# Minibinder variants against protein-L-isoaspartate O-methyltransferase

The target is protein-L-isoaspartate O-methyltransferase from Thermotogae.

Target sequence: MRNEMIDLIRYLKKLGYLKDPRIEAAMMELDRADFVSSEVRDRAYEDIALLSFGSSGKVCSTSTQPSLLVTMIEELGMRDEDRVLDLGTGTGFCACILGKMAKKGSVITVEKDREVASVASRNFERYRMKNVRLVIGDGRYGYESDAPYDKIISTVALSGMSEVLFSQMKIGGRCVSPIYRSYMDTPVFLFERTDDTTLKVSEITGAVFMVAEESEPDPIYHNREFSLRLTDGRFQII

Starting binder sequence: MEDIEEAKELLEEIEDMFENDDDPFDIAKPIRKFLKVVFKVRRERGDDAADYLLDQLKEILDKGNEEAIVLLFGQYK

Structure prediction before any mutation:
Amino acid sequence: MRNEMIDLIRYLKKLGYLKDPRIEAAMMELDRADFVSSEVRDRAYEDIALLSFGSSGKVCSTSTQPSLLVTMIEELGMRDEDRVLDLGTGTGFCACILGKMAKKGSVITVEKDREVASVASRNFERYRMKNVRLVIGDGRYGYESDAPYDKIISTVALSGMSEVLFSQMKIGGRCVSPIYRSYMDTPVFLFERTDDTTLKVSEITGAVFMVAEESEPDPIYHNREFSLRLTDGRFQII
Amino acid sequence: MEDIEEAKELLEEIEDMFENDDDPFDIAKPIRKFLKVVFKVRRERGDDAADYLLDQLKEILDKGNEEAIVLLFGQYK
Repeated sequence: MRNEMIDLIRYLKKLGYLKDPRIEAAMMELDRADFVSSEVRDRAYEDIALLSFGSSGKVCSTSTQPSLLVTMIEELGMRDEDRVLDLGTGTGFCACILGKMAKKGSVITVEKDREVASVASRNFERYRMKNVRLVIGDGRYGYESDAPYDKIISTVALSGMSEVLFSQMKIGGRCVSPIYRSYMDTPVFLFERTDDTTLKVSEITGAVFMVAEESEPDPIYHNREFSLRLTDGRFQII
Repeated sequence: MEDIEEAKELLEEIEDMFENDDDPFDIAKPIRKFLKVVFKVRRERGDDAADYLLDQLKEILDKGNEEAIVLLFGQYK
């Protein structure tokens, strides 16, 4: 374990972002430098977002700011037996943490870019991640074959909760995702499925993420705490 | 309004650093501070005030490169 990775973990604990010792234990087995591009590897232990695949002319994947990633994983409320869906694999850092936490469960991680996915696969081999399975696909549609999931996380901003992703959540399940609200404004929301048709929704933190698709923002997400009901394929605030 | 004035002062600093061809990691610092102020403005004064400030930032960043933009991703309480 590199001293700089230990220092990053200590920093996250000291500032109150990292609270669950199981997240700490998972991160103590990983080195963030393996998941960022060589151009920025010397900054791998700073609490910032970094390029993970691509170049100055085209960014294909990013490594989420560590404090933000930990904040999101804390909100998932992971359990050892969870079946987890991870949207936007990138180079695999988040999926590795989730896989190490889900000791009796599993992680499905979805990545649309084959070259990015290849890097993630090499990282999963490096860390011997036996309970993480990579799927090439569009994360906006989840992965129905292994649904439903106890936990869903996205590290790319979605345009909102969709009926497709909702149908893949277990009742009692949680989804944590940034939602595109406007330019440089993609706050992270927690979605809790409480019954067959209902989500309890709350904003966790302000954030800026890469956006998964160009679509019109849904004004519903200017509310910070609300509930949604699915009726005839559409969500309504209740 | 002290927050809106702070945001405008940061915009001037950011634009000046772009003109001086400063290191993207150094330029990102005042931009992240600007975004933190904008998130506060949105919470306290509403979307229109925040979006006005973000439009100004967008004009500056459209002159820059995508590598610097990645450094702006993150949490803004």

All structures and binding outcomes here are computed predictions, and none comes from an experiment.

## The binder's strand and helices 2 and 3

The first variant makes the edits L35F/Q75S in the starting binder, which serves as the baseline. Binder L35 only grazes target M184, while binder Q75 lies against target L68 and T205 and hydrogen-bonds to T205 and, through backbone, to Q65. The variant is predicted to bind far worse. F35 settles against M184, and S75 keeps the hydrogen bonds but no longer packs against T205. Binder F39 also loses target V208. The short serine may underfill its site, though either edit could be responsible.

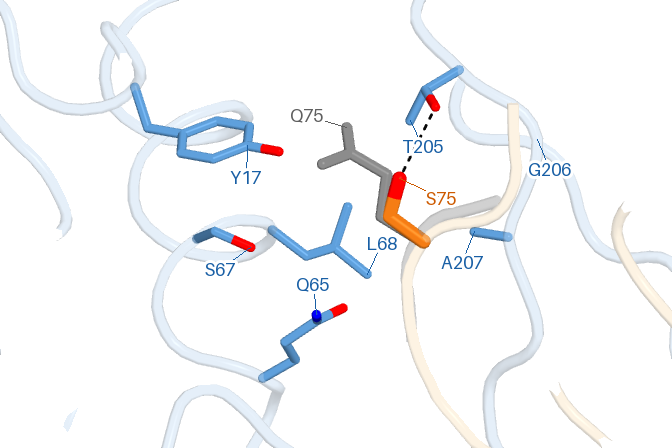
Q75S beside target Q65, L68 and T205, with the old side chain gray, the new one orange and target residues blue. Dashes in these pictures mark polar contacts in a single prediction; the description keeps to bonds found in a majority of the models.

D47H changes a helix 3 aspartate that rests against target H222 and hydrogen-bonds to it. Computed binding goes up, and D47H enters the baseline. H47 stays against H222 without the hydrogen bond, and binder L57 gains contact with target Y183. A compact, largely neutral ring may suit this spot better than a carboxylate.

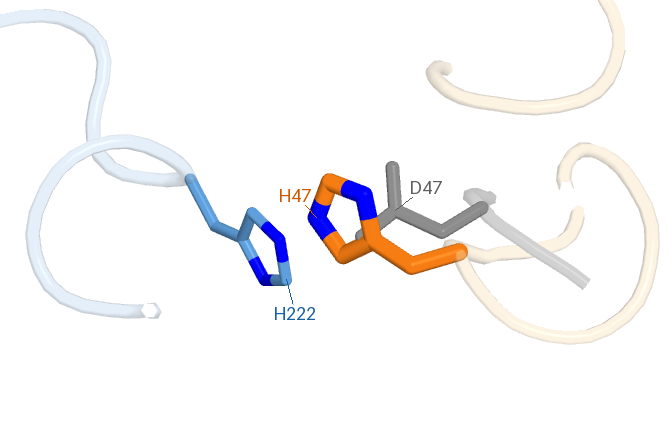
D47H next to target H222.

## The end of the strand

Y76K replaces a binder tyrosine that covers target A207 and V208 and forms a backbone hydrogen bond with target G206. By the model, this variant is much less likely to bind. It has no reliable pose, so its contacts cannot be read. The ring may help hold the short strand against the target, a job for which a flexible, charged lysine is poorly suited.

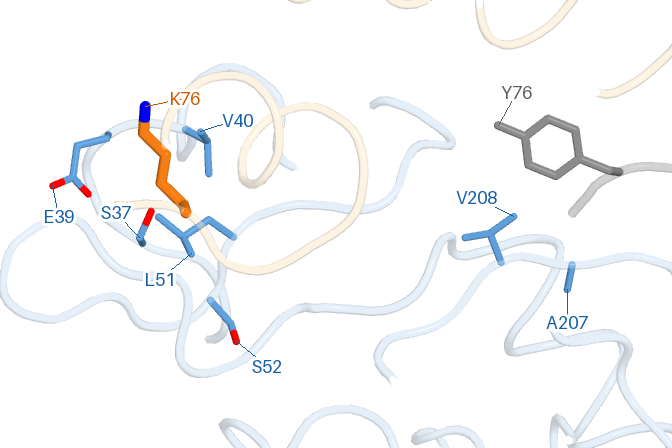
Y76K, with the variant laid onto the earlier design's pose, shown with target V40, L51, A207 and V208.

V70A/Y76K combines that edit with a change in helix 4, where binder V70 sits against target L50, V59 and T62. The pair is expected to hurt binding badly, and again the model cannot place the binder with confidence. Y76K already does this alone, so little can be learned here about V70A.

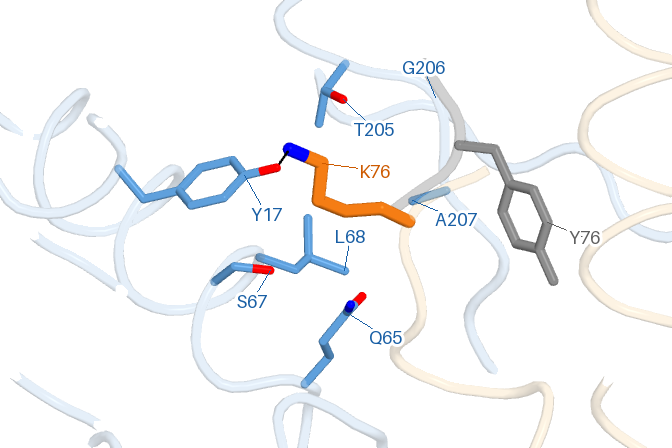
Y76K shown with target Q65, L68, T205, G206 and A207.

In I69R/Y76A, the binder gives up both the ring over target A207 and V208 and a helix 4 isoleucine that brushes target M184. Predicted binding falls far below the baseline. R69 remains marginal, while A76 makes a backbone hydrogen bond to target Q65 in place of G206. Binder V70 and F73 both lose target T62. The strand appears to slip without its tyrosine, although I69R may contribute.

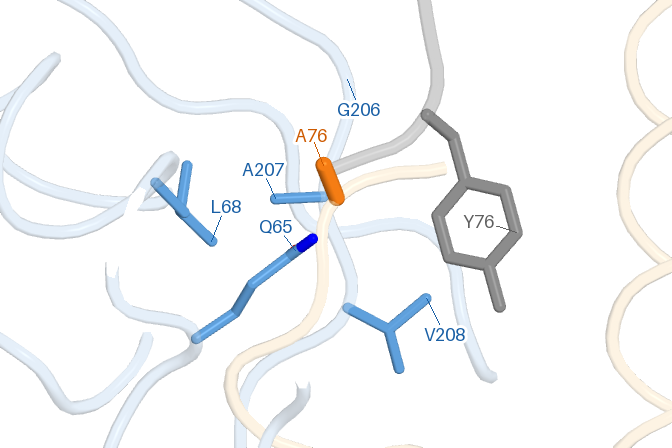
Y76A among target Q65, G206, A207 and V208.

F39M/Y76E replaces the same tyrosine along with binder F39, which leans on target D185 from helix 2. Computed binding drops sharply. The pose shifts, M39 finds no lasting partner, and E76 hydrogen-bonds to target Q65 and T205, sites that Q75 occupies in the baseline. This again suggests a displaced strand, though the two edits cannot be separated.

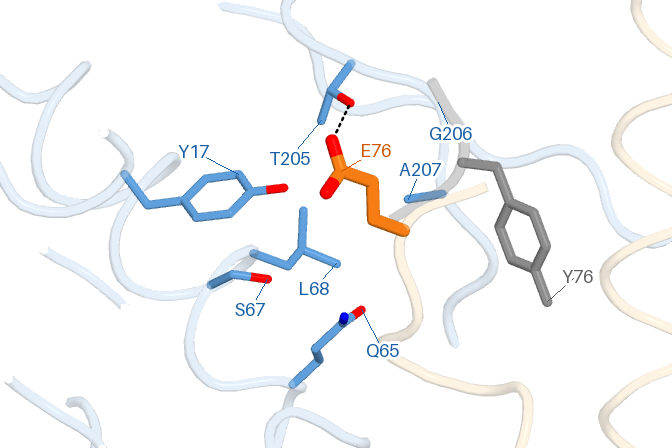
Y76E near target Q65, T205 and G206.

## Positions 74 and 75 and the helices

K58F/Q75Y introduces two aromatic residues. Binder K58 lies along target Y183, and Q75 contacts target Q65, L68 and T205. The variant is predicted to bind much worse. F58 extends to target M184, and Y75 adds target Y17, S67 and a hydrogen bond to T71. Binder D51, however, loses its hydrogen bond to target S182, and binder L57 leaves Y183. The new rings may gain their contacts at the expense of helix 3's fit.

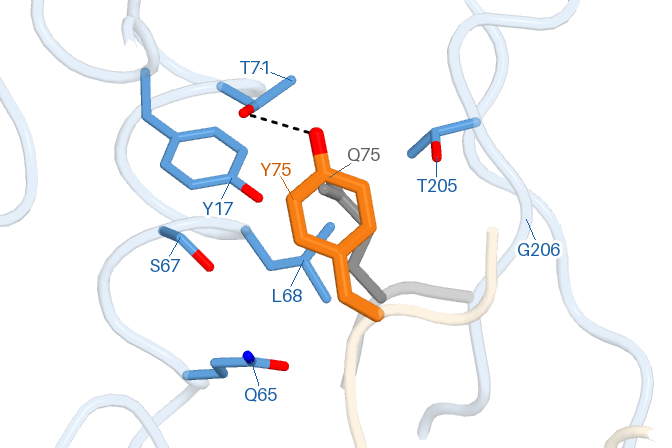
Q75Y among target Y17, S67, L68, T71 and T205.

R42D/Q75T pairs another edit of that glutamine with a charge reversal at binder R42, which forms a salt bridge with target D185 and lies near target R181. In the model it scores far below the baseline. D42 now faces the like charge of D185, and T75 pairs its backbone with target V208, normally the partner of binder G74. Charge repulsion and a shifted strand are both plausible causes.

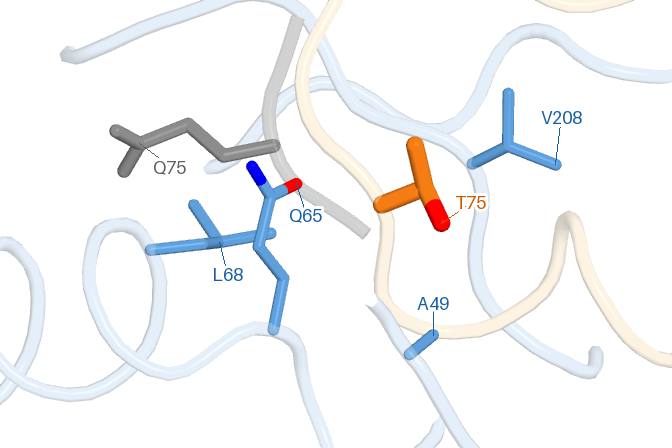
Q75T, with the old binder laid onto the new pose, near target Q65, L68 and V208.

L54A/G74E shortens binder L54, which lightly touches the target loop from S182 to D185, and adds a side chain at G74, whose backbone bonds to target V208. This variant is less likely to bind, by the model. E74 keeps that bond and reaches target Q65, while A54 only skims Y183. Binder L57 loses Y183 and binder V70 loses target L50, so looser nonpolar packing may be the cost, from either edit.

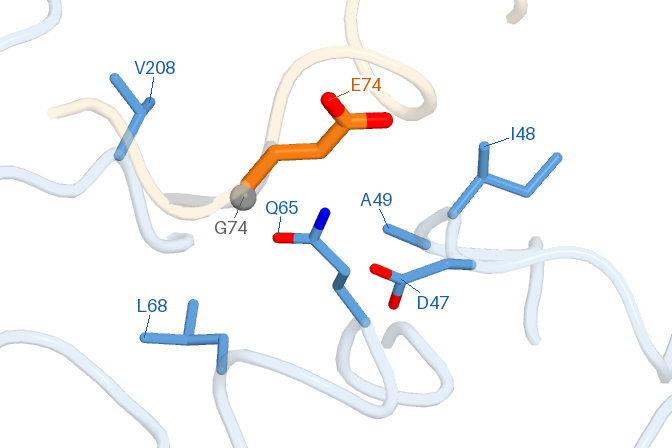
G74E beside target Q65 and V208.

V70A, on its own, trims the binder valine that meets target L50, V59 and T62. Computed binding goes down. A70 reaches only V59, which suggests that the valine's branched side chain is useful in filling this mostly nonpolar patch.

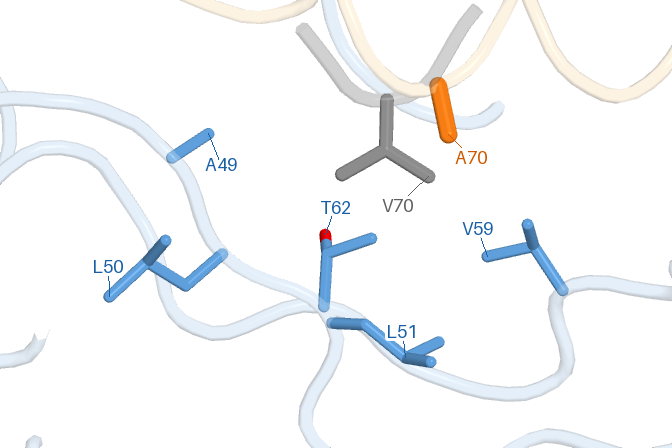
V70A facing target L50, V59 and T62.

L71Y/Q75M changes binder L71, which has no consistent contact with the target, and Q75, which lies against target L68 and T205. The variant is predicted to bind better, and both edits join D47H in the baseline. M75 keeps those contacts and the backbone hydrogen bond to Q65, and adds target Y17 and S67. Y71 just reaches target V40 and A49, and binder E67 gains target S56. A flexible, nonpolar methionine may fill its site well, but neither edit is tested alone.

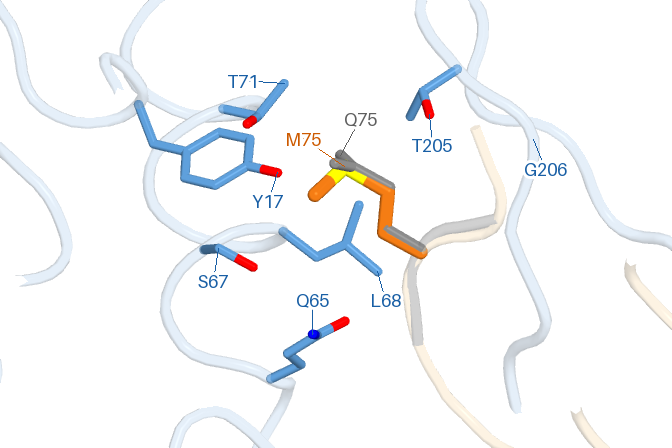
Q75M among target Y17, Q65, S67, L68 and T205.

## The target surface around M184, V208 and H222

L54F/L72W enlarges two binder leucines: L54, at the edge of target S182 to D185, and L72, which now rests on target M184. The edits are expected to hurt binding greatly. F54 presses against Y183, M184 and D185, and W72 stays on M184, but binder I69 loses M184 and binder E67 loses target S56. The loop may have too little room for this much bulk.

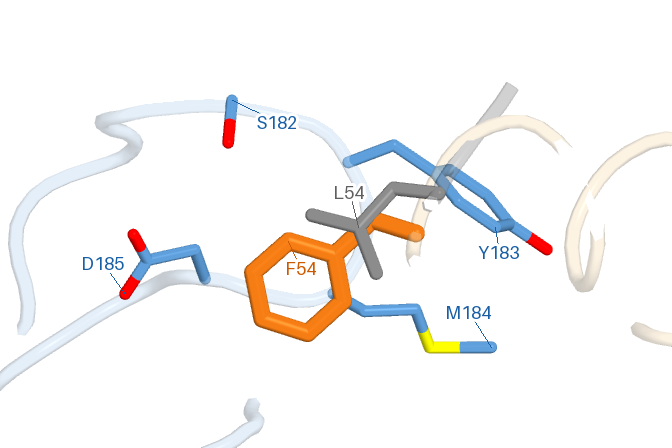
L54F against target S182, Y183, M184 and D185.

Y76K is made again in the updated baseline, where the tyrosine still lies over target A207 and V208 and bonds to the G206 backbone. Computed binding goes down steeply. K76 ends up against target Y183, away from its former partners, which supports the idea that the ring helps keep the strand in place.

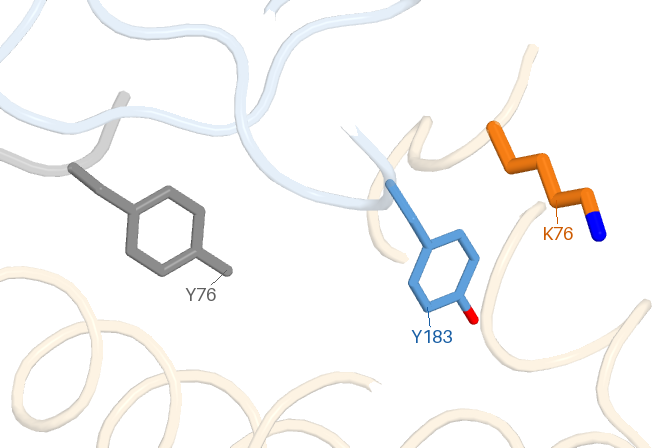
Y76K, with the old binder laid onto the new pose, beside target Y183.

H47Y puts a larger ring in place of the binder histidine that sits against target H222. It is predicted to bind worse. Y47 still meets H222, but binder D51 loses its hydrogen bond to target S182, and binder E67 and I69 lose target S56 and M184, respectively. Tyrosine may be large enough to nudge the binder out of position.

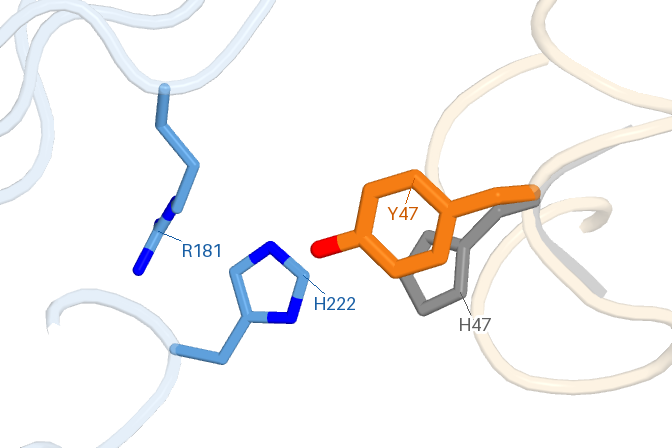
H47Y, with the old binder laid onto the new pose, near target R181 and H222.

L54F is next made alone, replacing the leucine that skirts target S182 to D185. By the model, the variant is far less likely to bind. F54 lies against M184 and D185, while binder L72 loses M184. This edit is thus enough for a large predicted loss without L72W, probably because the ring crowds the loop.

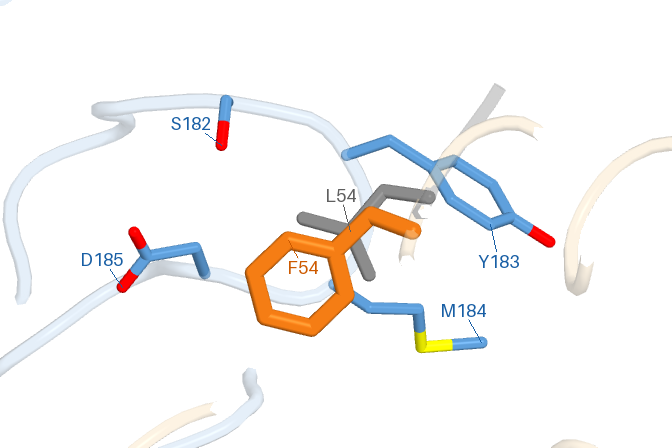
L54F beside target M184 and D185.

## The target's S182 to D185 loop and G206 strand

F39R/L72A replaces binder F39, which lies against target D185, and binder L72, which lies against target M184. The prediction scores above the baseline, and both edits are carried forward. R39 forms a salt bridge with target E203 and rests on G206, despite the nearby positive charges of target R181 and R224. A72 hardly reaches M184, while binder L35 now packs there and binder F25 gains target V40 and L50. The salt bridge, extra room at M184, or both could account for the gain.

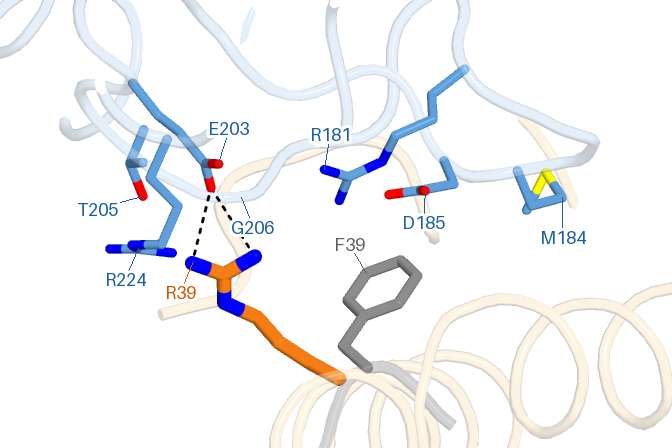
F39R among target R181, D185, E203, G206 and R224.

K58R/A72V alters the binder lysine lying along target Y183 and enlarges the alanine at the fringe of target M184. Computed binding declines. R58 keeps Y183 and V72 meets M184, but binder L35 loses M184 and binder F25 loses target I48. Positions 35 and 72 may compete for the same methionine, although K58R could also be at fault.

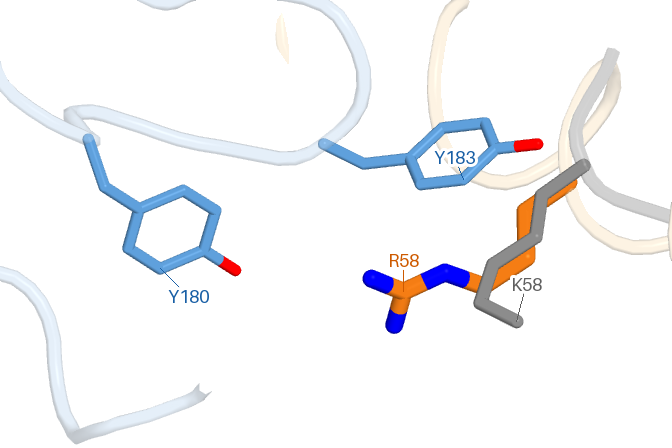
K58R near target Y180 and Y183.

Y76K is made in this baseline too, removing the ring from target A207 and V208. The variant is predicted to bind worse, though by less than in earlier baselines. K76 keeps the backbone hydrogen bond to G206 and lies along G206, A207 and V208, while binder R39 loses G206 and binder E67 loses target S56. The rest of the interface may now steady the strand, with lysine still a poorer cover than tyrosine.

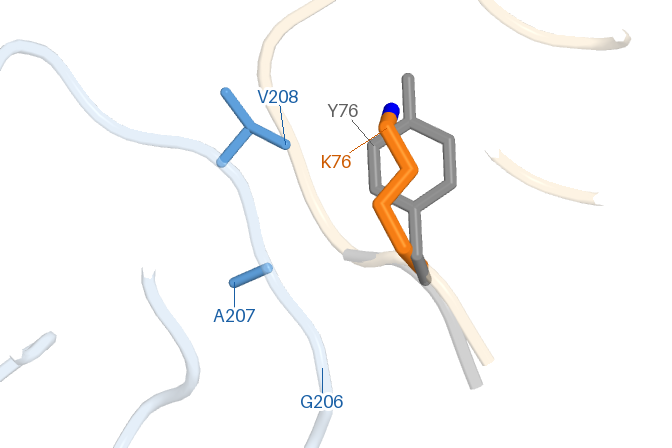
Y76K along target G206, A207 and V208.

## What the target wants from a binder

The best design carries F39R/D47H/L71Y/L72A/Q75M. It is predicted to bind far better than the starting binder, and its interface is modelled with confidence.

Final binder sequence: MEDIEEAKELLEEIEDMFENDDDPFDIAKPIRKFLKVVRKVRRERGHDAADYLLDQLKEILDKGNEEAIVYAFGMYK

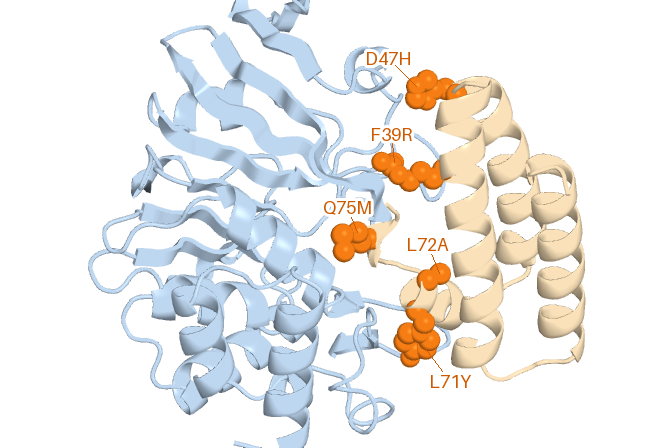
The whole final complex, with the target pale blue, the binder pale orange and side chains that differ from the start as orange spheres.

The predictions favor a short binder strand whose backbone pairs with target G206 and V208 through Y76 and G74. Tyrosine is preferred at 76, where lysine is expected to hurt in every baseline tried. Methionine appears to suit position 75, between target Y17, L68 and T205, although that evidence is shared with Y71, which ends up against target L50. Valine is favored over alanine at 70. Binder F25 and F73 supply further nonpolar contact, around target L50 and F209 respectively, but neither is varied.

Along the target loop from S182 to D185, the predictions favor modest bulk: leucine at binder position 54 and, less certainly, alanine at 72. The best design places binder R39 opposite target E203 and R42 opposite D185, and keeps the hydrogen bond from binder D51 to S182. Beside target H222, histidine at 47 is favored over both aspartate and tyrosine.

The clearest changes to avoid, by the model, are lysine at 76 and phenylalanine at 54, and probably also an acid facing target D185. Extra contacts at an edited residue are a poor guide, since several variants gain them while losing contacts elsewhere and are predicted to bind worse.